The target was shikimate kinase from Candidatus Melainabacteria.

Target sequence: MNKNIVLIGLMGSGKSTIGKCLAEKTSMEFFDTDELIIQKAGKPISKIFEDAGEPFFRDLESEAIEEVSKKQNAVISTGGGAVLRDENMENLKKSGILFFLQASPETLYERVKDDKSRPLLRGDDPAGILRRILIARTPFYEQANFNINTENSTVEQVCEEILRLYYGHSN

Starting minibinder sequence: MSEEERRKFLLDVALDLFAVAIAREGLAYDEIAERVREASNEELRELVREFLPPGRELSDEEVEEFREVVEEARKLLFRLGY

Predicted starting complex, target first:
Amino acid sequence: MNKNIVLIGLMGSGKSTIGKCLAEKTSMEFFDTDELIIQKAGKPISKIFEDAGEPFFRDLESEAIEEVSKKQNAVISTGGGAVLRDENMENLKKSGILFFLQASPETLYERVKDDKSRPLLRGDDPAGILRRILIARTPFYEQANFNINTENSTVEQVCEEILRLYYGHSN
Amino acid sequence: MSEEERRKFLLDVALDLFAVAIAREGLAYDEIAERVREASNEELRELVREFLPPGRELSDEEVEEFREVVEEARKLLFRLGY
């Protein structure tokens, strides 16, 4: 089996935690495209956006995705917006099996609420904003090979389900 | 309606516009912002009509403020969901 395991979904969906669990269980290498972007740019993603804007960030994202899509037998976590460009989805699907990690907007918010990079959401409805993003992106995320609901499952249970589907899909 | 209440109202409309444009057309945040920038006031009112309460229409002052708020909405969406 040479296909990658690709995790897509919003921040807080568990991509990093699940991805590291999968990598450990399979002895596969783990890649996070957001970390690759940070390494290439030498600065945090928020600074990339402030300095050069969204189109520049998306170009770096597409470059990182093209790079990881050349790997085999790797676990790949992508940024939440990677699915918005068809070329990214094409590259990821060519080399991997895609798993959309689903959680409710409330659960996503609870997992990320202590992130100091989001102070503008104090006093507002952050879960409501995440709901809008999730609704907008769900048609793109649902192009994945499998949709995995993480809401009431342990990390181990999610990993076992992904591996069952991954090895079953290859047959 | 206070200035703060109006700004929050317009921000909610902008967030809904972004969400629907992404879902229906697959547009990037910058493409949606550009559409708003290039729209006449009348075109903008038509663009947002479905996100407003029935019978509600943006005043000229609200249209001008909405163009500014769209940029704030773009930044918020990016921070939360790259």

All structures and binding outcomes described here were computed, and none was measured.

## Variant 1: D16W

D16W, applied to the starting binder, yielded a looser predicted binder. Asp16, in binder helix 1, had formed a salt bridge with target Arg132. The variant could not be placed reliably on the target, plausibly because bulky, neutral tryptophan could not replace that charge pairing.

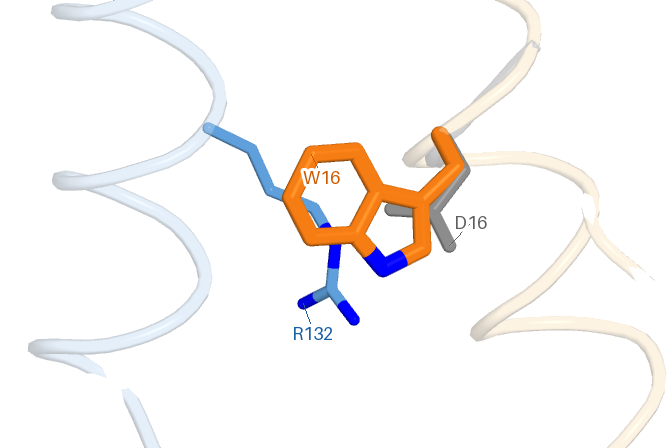
D16W laid onto the earlier pose beside target Arg132, with the old side chain gray, the new one orange and target residues blue. Here and below, any dashes link polar atoms that lie close in one sampled model; some don't hold up in repeat predictions, and the text doesn't count them.

## Variant 2: A23R and F78I

With A23R and F78I, predicted binding worsened greatly, and the pose became uncertain. Binder Ala23 (helix 1) had rested against target Ala136, and binder Phe78 (helix 4) against target Ile45, Phe49 and Phe57. Arginine may have crowded the first site, or isoleucine underfilled the second.

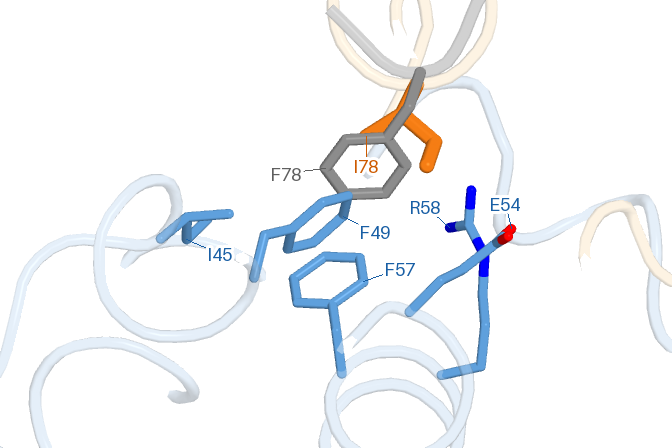
F78I with target Ile45, Phe49 and Phe57.

## Variant 3: R74Y and L80K

The binding outlook for R74Y and L80K, both in helix 4, was likely very negative. Binder Arg74 had lain against target Phe49, and binder Leu80 among target Leu121, Ile129 and Ile133. No dependable pose emerged. Burying a lysine charge among aliphatic side chains was a plausible cost, although the swaps were not separated.

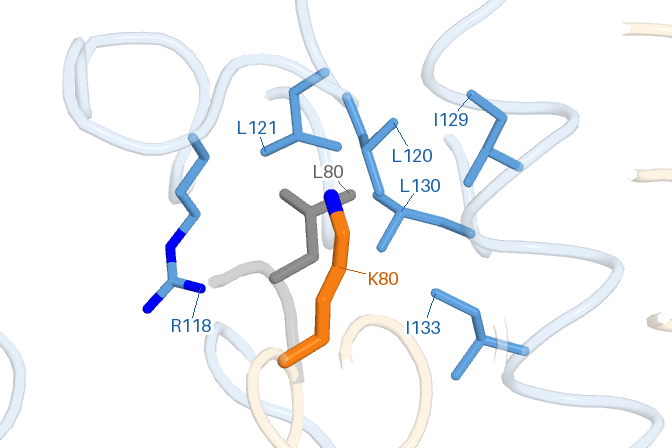
L80K with target Leu121, Ile129 and Ile133.

## Variant 4: R79E

R79E, in helix 4, yielded a tighter predicted binder and became the baseline. Binder Arg79 had made a backbone hydrogen bond to target Arg118. Glu79 kept it, settled against target Arg118, Pro119 and Leu120, and hydrogen-bonded to the Leu120 backbone. Elsewhere, binder Phe78 reached target Glu54, while binder Tyr82 traded a backbone bond to target Arg58 for one to target Gly80. An acid probably suited the surroundings of Arg118 better than another positive charge.

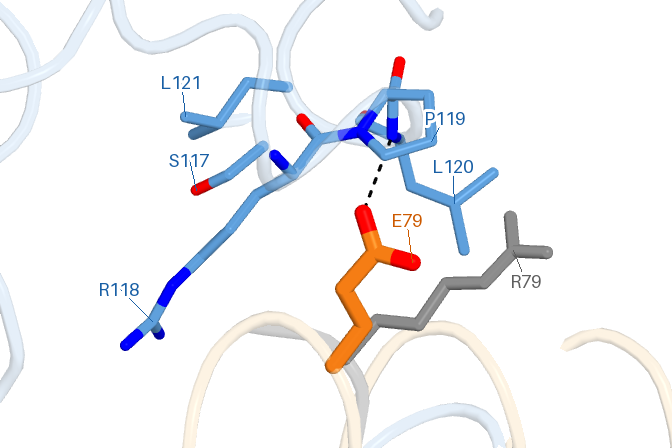
R79E with target Arg118, Pro119 and Leu120.

## Variant 5: L76S and F78M

The computed verdict on L76S and F78M was much worse binding, with no reliable placement. In binder helix 4, Leu76 had covered target Leu120 and Ile129, while Phe78 had met target Ile45, Phe49, Glu54 and Phe57. Small, polar serine and flexible methionine probably supplied less well-fitted nonpolar surface.

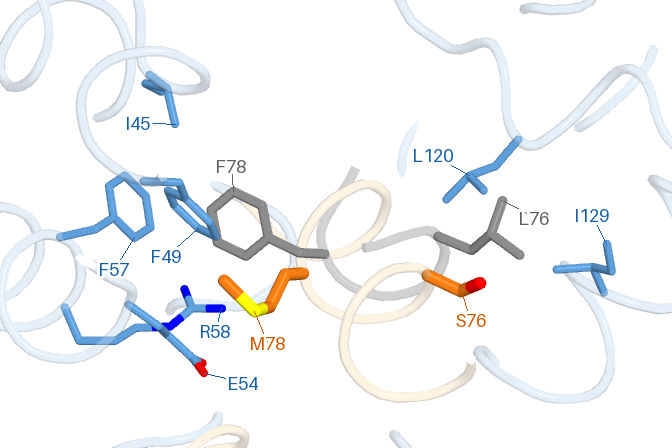
F78M and L76S with target Ile45, Phe49, Phe57, Leu120 and Ile129.

## Variant 6: L80D

For L80D, the predicted outlook was strongly negative. Binder Leu80 had nestled against target Met11, Leu121 and Ile129. Asp80 instead lay along target Arg118, Pro119 and Leu120, hydrogen-bonding to Arg118 and the Leu120 backbone. Binder Leu76, Phe78 and Glu79 lost contact with target Ile129, Ile45 and Leu120, respectively, while binder Glu79 and Tyr82 reached target Phe49. The new polar bonds apparently could not compensate for vacating the hydrophobic pocket.

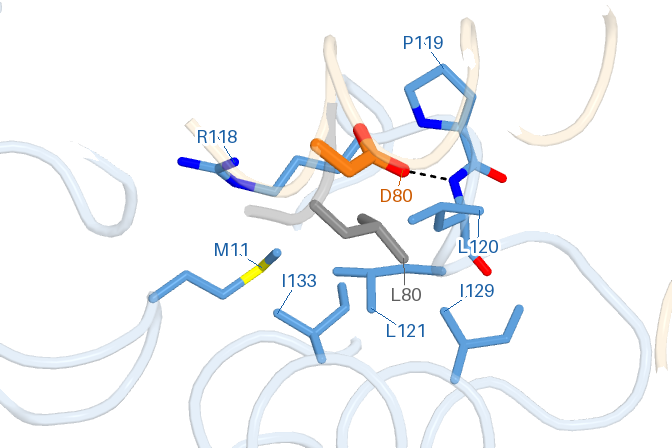
L80D with target Met11, Arg118, Leu120, Leu121 and Ile129.

## Variant 7: D30A and Y82F

D30A and Y82F gave a looser modelled binder with a shifted pose. In binder helix 2, Ala30 kept the backbone bond from position 30 to target Glu54 but lost the other hydrogen bond and the contact with target Pro55. The binder's terminal Tyr82 had touched target Asp34, Ile45, Phe57 and Arg118, whereas Phe82 lay against target Leu10, Ile133, Leu134, Arg137 and Tyr141. Target Arg132 lost its salt bridge to binder Asp16, although binder Lys8 gained one to target Asp125. The tyrosine hydroxyl may have favored the original, more polar site, but neither swap was isolated.

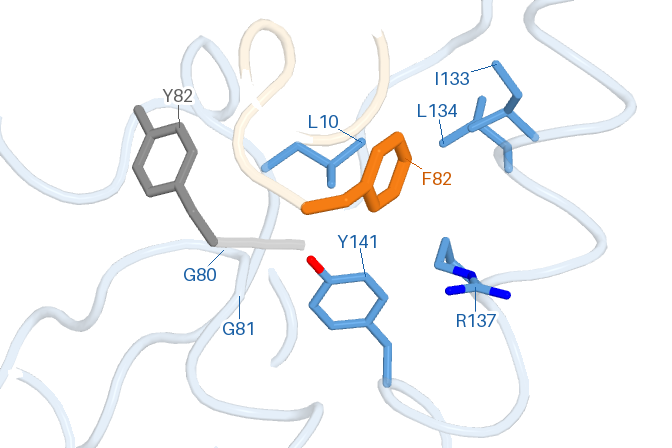
Y82F, with the old binder laid onto the new pose, near target Leu10, Ile133, Leu134, Arg137 and Tyr141.

## Variant 8: D12A and R74G

Predicted binding fell sharply with D12A and R74G, and the complex could not be modelled with confidence. The swaps removed the side chains joining binder Asp12 (helix 1) to target Arg132 by a salt bridge and binder Arg74 to target Phe49 by packing. Glycine may also have destabilized helix 4.

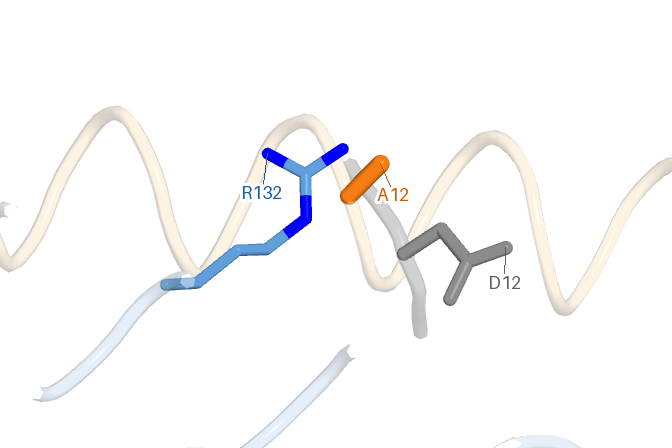
D12A with target Arg132.

## Variant 9: F78Y and E79K

The outlook for F78Y and E79K was likely far poorer binding, and no trustworthy pose was found. Tyrosine added a hydroxyl where binder Phe78 had fitted against target Ile45, Phe49 and Phe57. Lysine restored a positive charge where binder Glu79 had adjoined target Arg118 and bonded to the Leu120 backbone. Either could have been responsible.

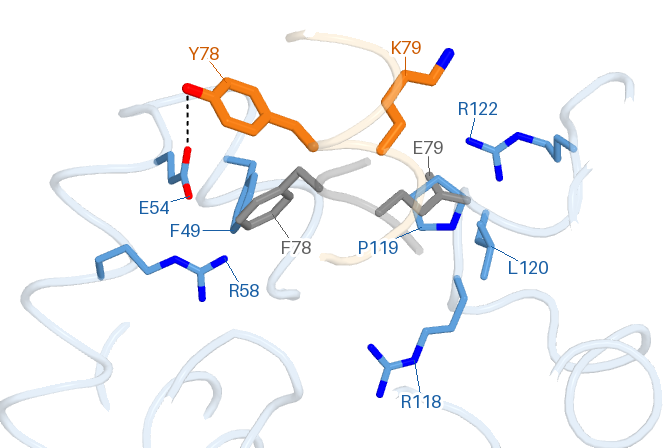
F78Y and E79K with target Phe49, Glu54, Arg118 and Leu120.

## Variant 10: D16S and D30H

D16S and D30H produced a weaker predicted binder. Binder Ser16 made no persistent target contact, forfeiting the salt bridge to Arg132. Binder His30 retained the backbone bond to target Glu54 and the contact with Pro55, but not the other Glu54 interactions of Asp30. Binder Tyr82 also left target Asp34. The missing salt bridge may have outweighed any relief of repulsion near Glu54.

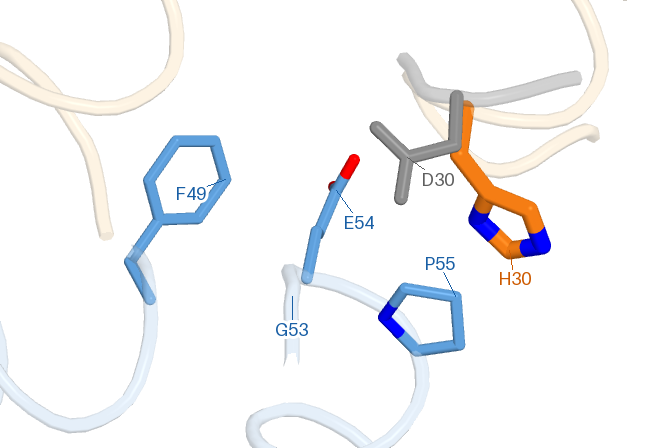
D30H with target Glu54 and Pro55.

## Variant 11: Y82T

The computed binding verdict for Y82T was worse. At the binder's terminus, Thr82 still touched target Ile45 and Phe57 and kept the backbone bond to target Gly80. It lost the tyrosine's contacts with target Asp34 and Arg118 and its backbone bond to target Gly81. Threonine was probably too short to span this site.

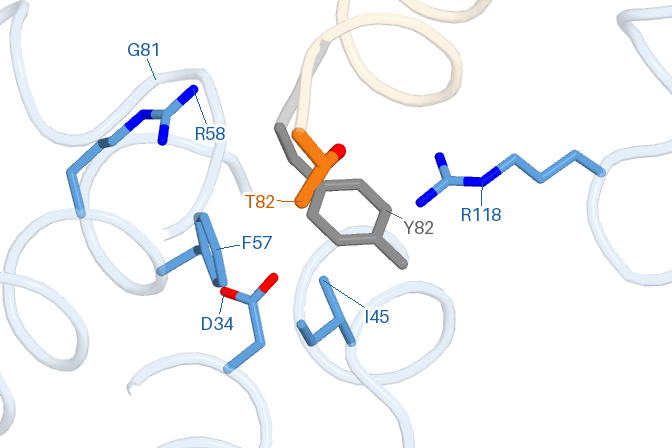
Y82T with target Asp34, Ile45, Phe57, Gly81 and Arg118.

## Variant 12: D30E and L80F

The binding outlook for D30E and L80F was likely positive, and both entered the baseline. Binder Phe80 kept the leucine's contacts with target Met11, Leu121 and Ile129 and extended to Pro126 and Leu130. Binder Glu30 touched only target Pro55, giving up both the hydrogen bonds to target Glu54 and the close approach of like charges. Binder Glu79 gained a hydrogen bond to target Ser46. Fuller occupation of the pocket, reduced repulsion or both could explain the gain.

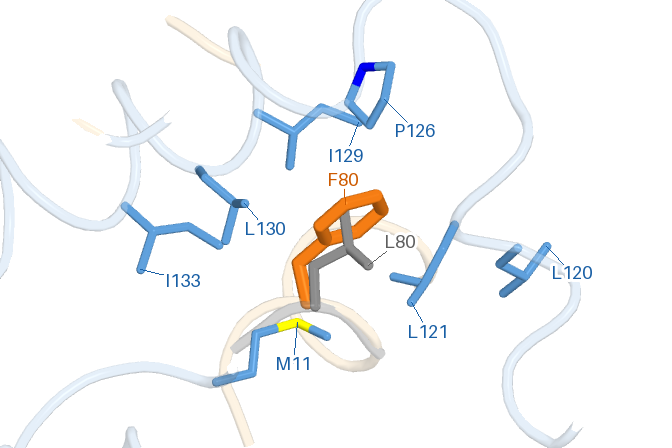
L80F with target Met11, Leu121, Pro126, Ile129 and Leu130.

## Variant 13: D12F and Y82D

D12F and Y82D yielded a far looser predicted binder whose position was unresolved. Phenylalanine could not sustain the salt bridge from binder Asp12 to target Arg132. Aspartate removed the binder Tyr82 ring from target Ile45, Phe57 and Arg118, and may have brought an unwelcome charge near target Asp34.

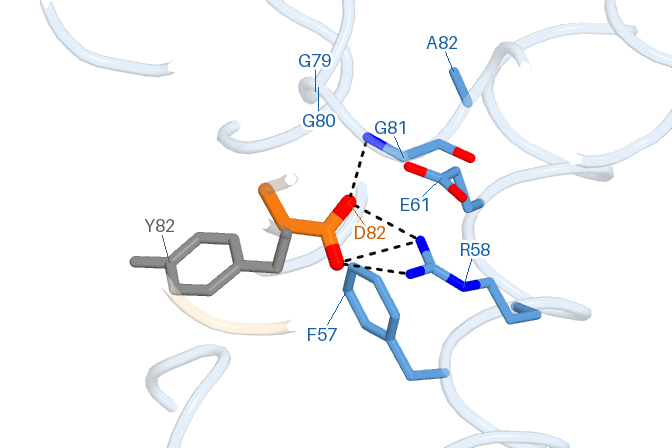
Y82D with target Phe57, Arg58, Glu61, Gly80 and Gly81.

## Variant 14: K8R and D16P

Modelled binding worsened markedly with K8R and D16P, both in helix 1, and no credible pose remained. Binder Lys8 had only grazed target Asp124, and arginine preserved its charge. Proline seemed the likelier cause, since it removed the acid that paired binder position 16 with target Arg132 and tends to break helices.

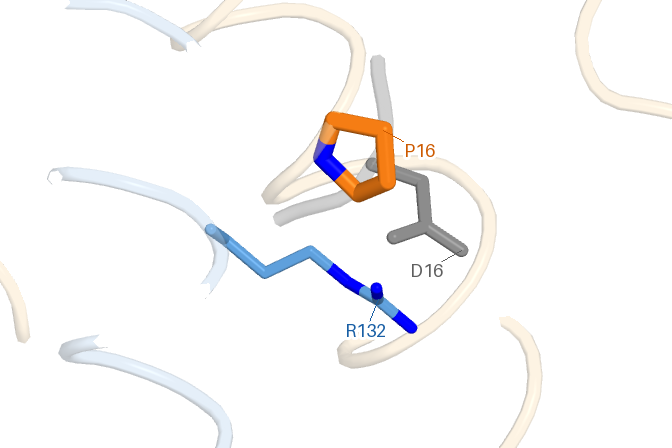
D16P with target Arg132.

## Variant 15: L15D and F78A

For L15D and F78A, the predicted outlook was very unfavorable, and the binder had no well-defined placement. Binder Leu15 (helix 1) had leaned on target Arg132, and an acid there offered no evident rescue despite its complementary charge. Alanine at binder position 78 presumably left the surface of target Ile45, Phe49 and Phe57 uncovered.

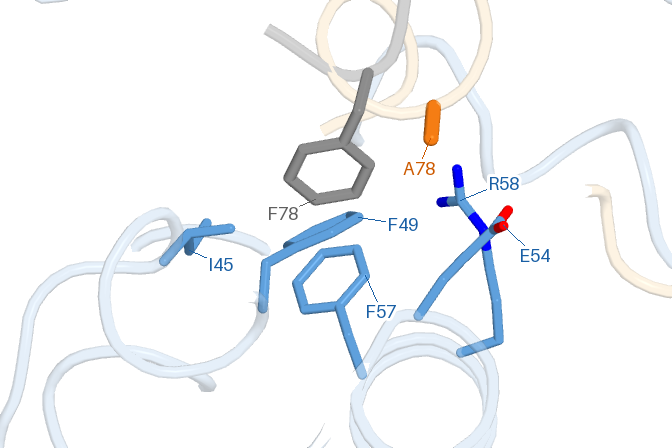
F78A with target Ile45, Phe49 and Phe57.

## Variant 16: D16E and F80L

D16E and F80L gave a looser predicted binder. Binder Glu16 preserved the salt bridge to target Arg132, whereas binder Leu80 no longer reached target Pro126 or Leu130. Binder Ala19 lost contact with target Arg132, and binder Glu79 lost its bond to target Ser46. New contacts from binder Glu79 to target Arg118 and Pro119, and from binder Ile22 to target Phe140, did not compensate. The result was consistent with a preference for phenylalanine at position 80, although D16E may have contributed.

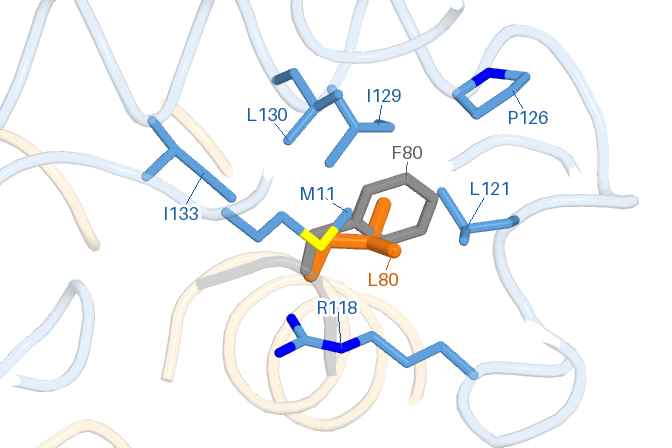
F80L with target Met11, Leu121, Pro126, Ile129 and Leu130.

## Variant 17: I22E and Y29A

With I22E and Y29A, predicted binding improved, and both swaps were retained. Binder Ile22 (helix 1) had rested on target Ala136, whereas Glu22 met target Leu84 and formed a salt bridge with target Arg137. Binder Tyr29 (helix 2) had hydrogen-bonded to that arginine and lain against target Glu54, which Ala29 only brushed. A charged partner may have suited Arg137 better, with alanine making room, but the contributions were not separated.

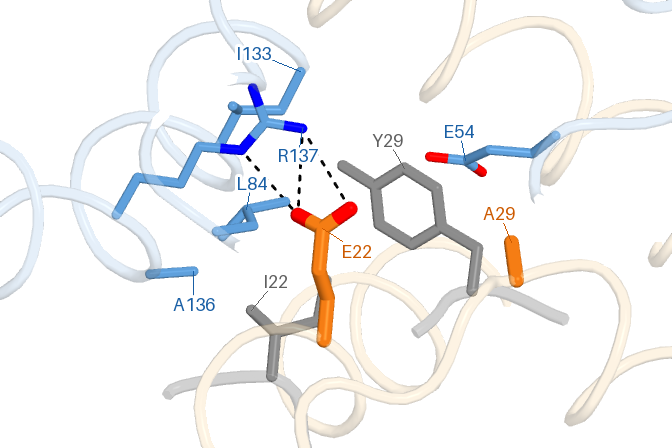
I22E and Y29A with target Glu54, Leu84, Ala136 and Arg137.

## Final design and target preferences

Variant 17 was the best design overall, carrying I22E, Y29A, D30E, R79E and L80F. Its interface was modelled with confidence, and its predicted binding was far better than that of the starting binder.

Final sequence: MSEEERRKFLLDVALDLFAVAEAREGLAAEEIAERVREASNEELRELVREFLPPGRELSDEEVEEFREVVEEARKLLFEFGY

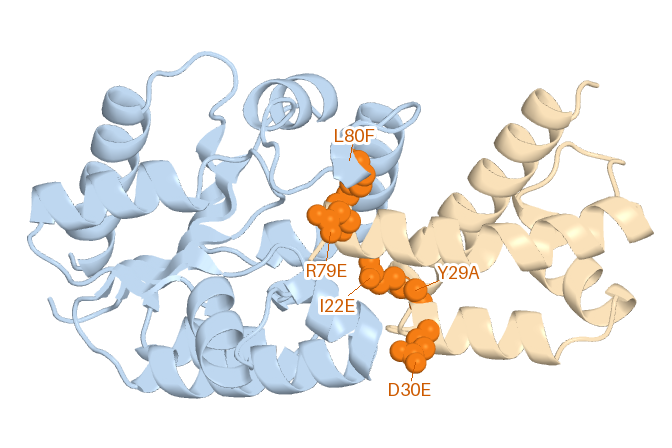
The final complex, with the target pale blue, the binder pale orange and side chains that differ from the start as orange spheres.

The predictions favored large hydrophobic side chains at the binder's C-terminal end. Phe80 filled the pocket of target Met11, Leu121, Pro126, Ile129 and Leu130, supported by binder Leu76 and Leu77 on target Ile129 and Ile133. Binder Phe78 covered target Ile45, Phe49 and Phe57, and every variant replacing it fared much worse, though always alongside another swap. Binder Tyr82 spanned target Asp34, Ile45, Phe57 and Arg118 while bonding to the backbone of target Gly80 and Gly81.

Around this core, the predictions favored acids facing the target's arginines: binder Asp12 and Asp16 for Arg132, Glu22 for Arg137, and Glu79 for Arg118, with which it formed a salt bridge in the final model. They disfavored charge at binder position 80, smaller side chains at 78 and 82, a positive charge at 79, and loss of the acids at 12 and 16.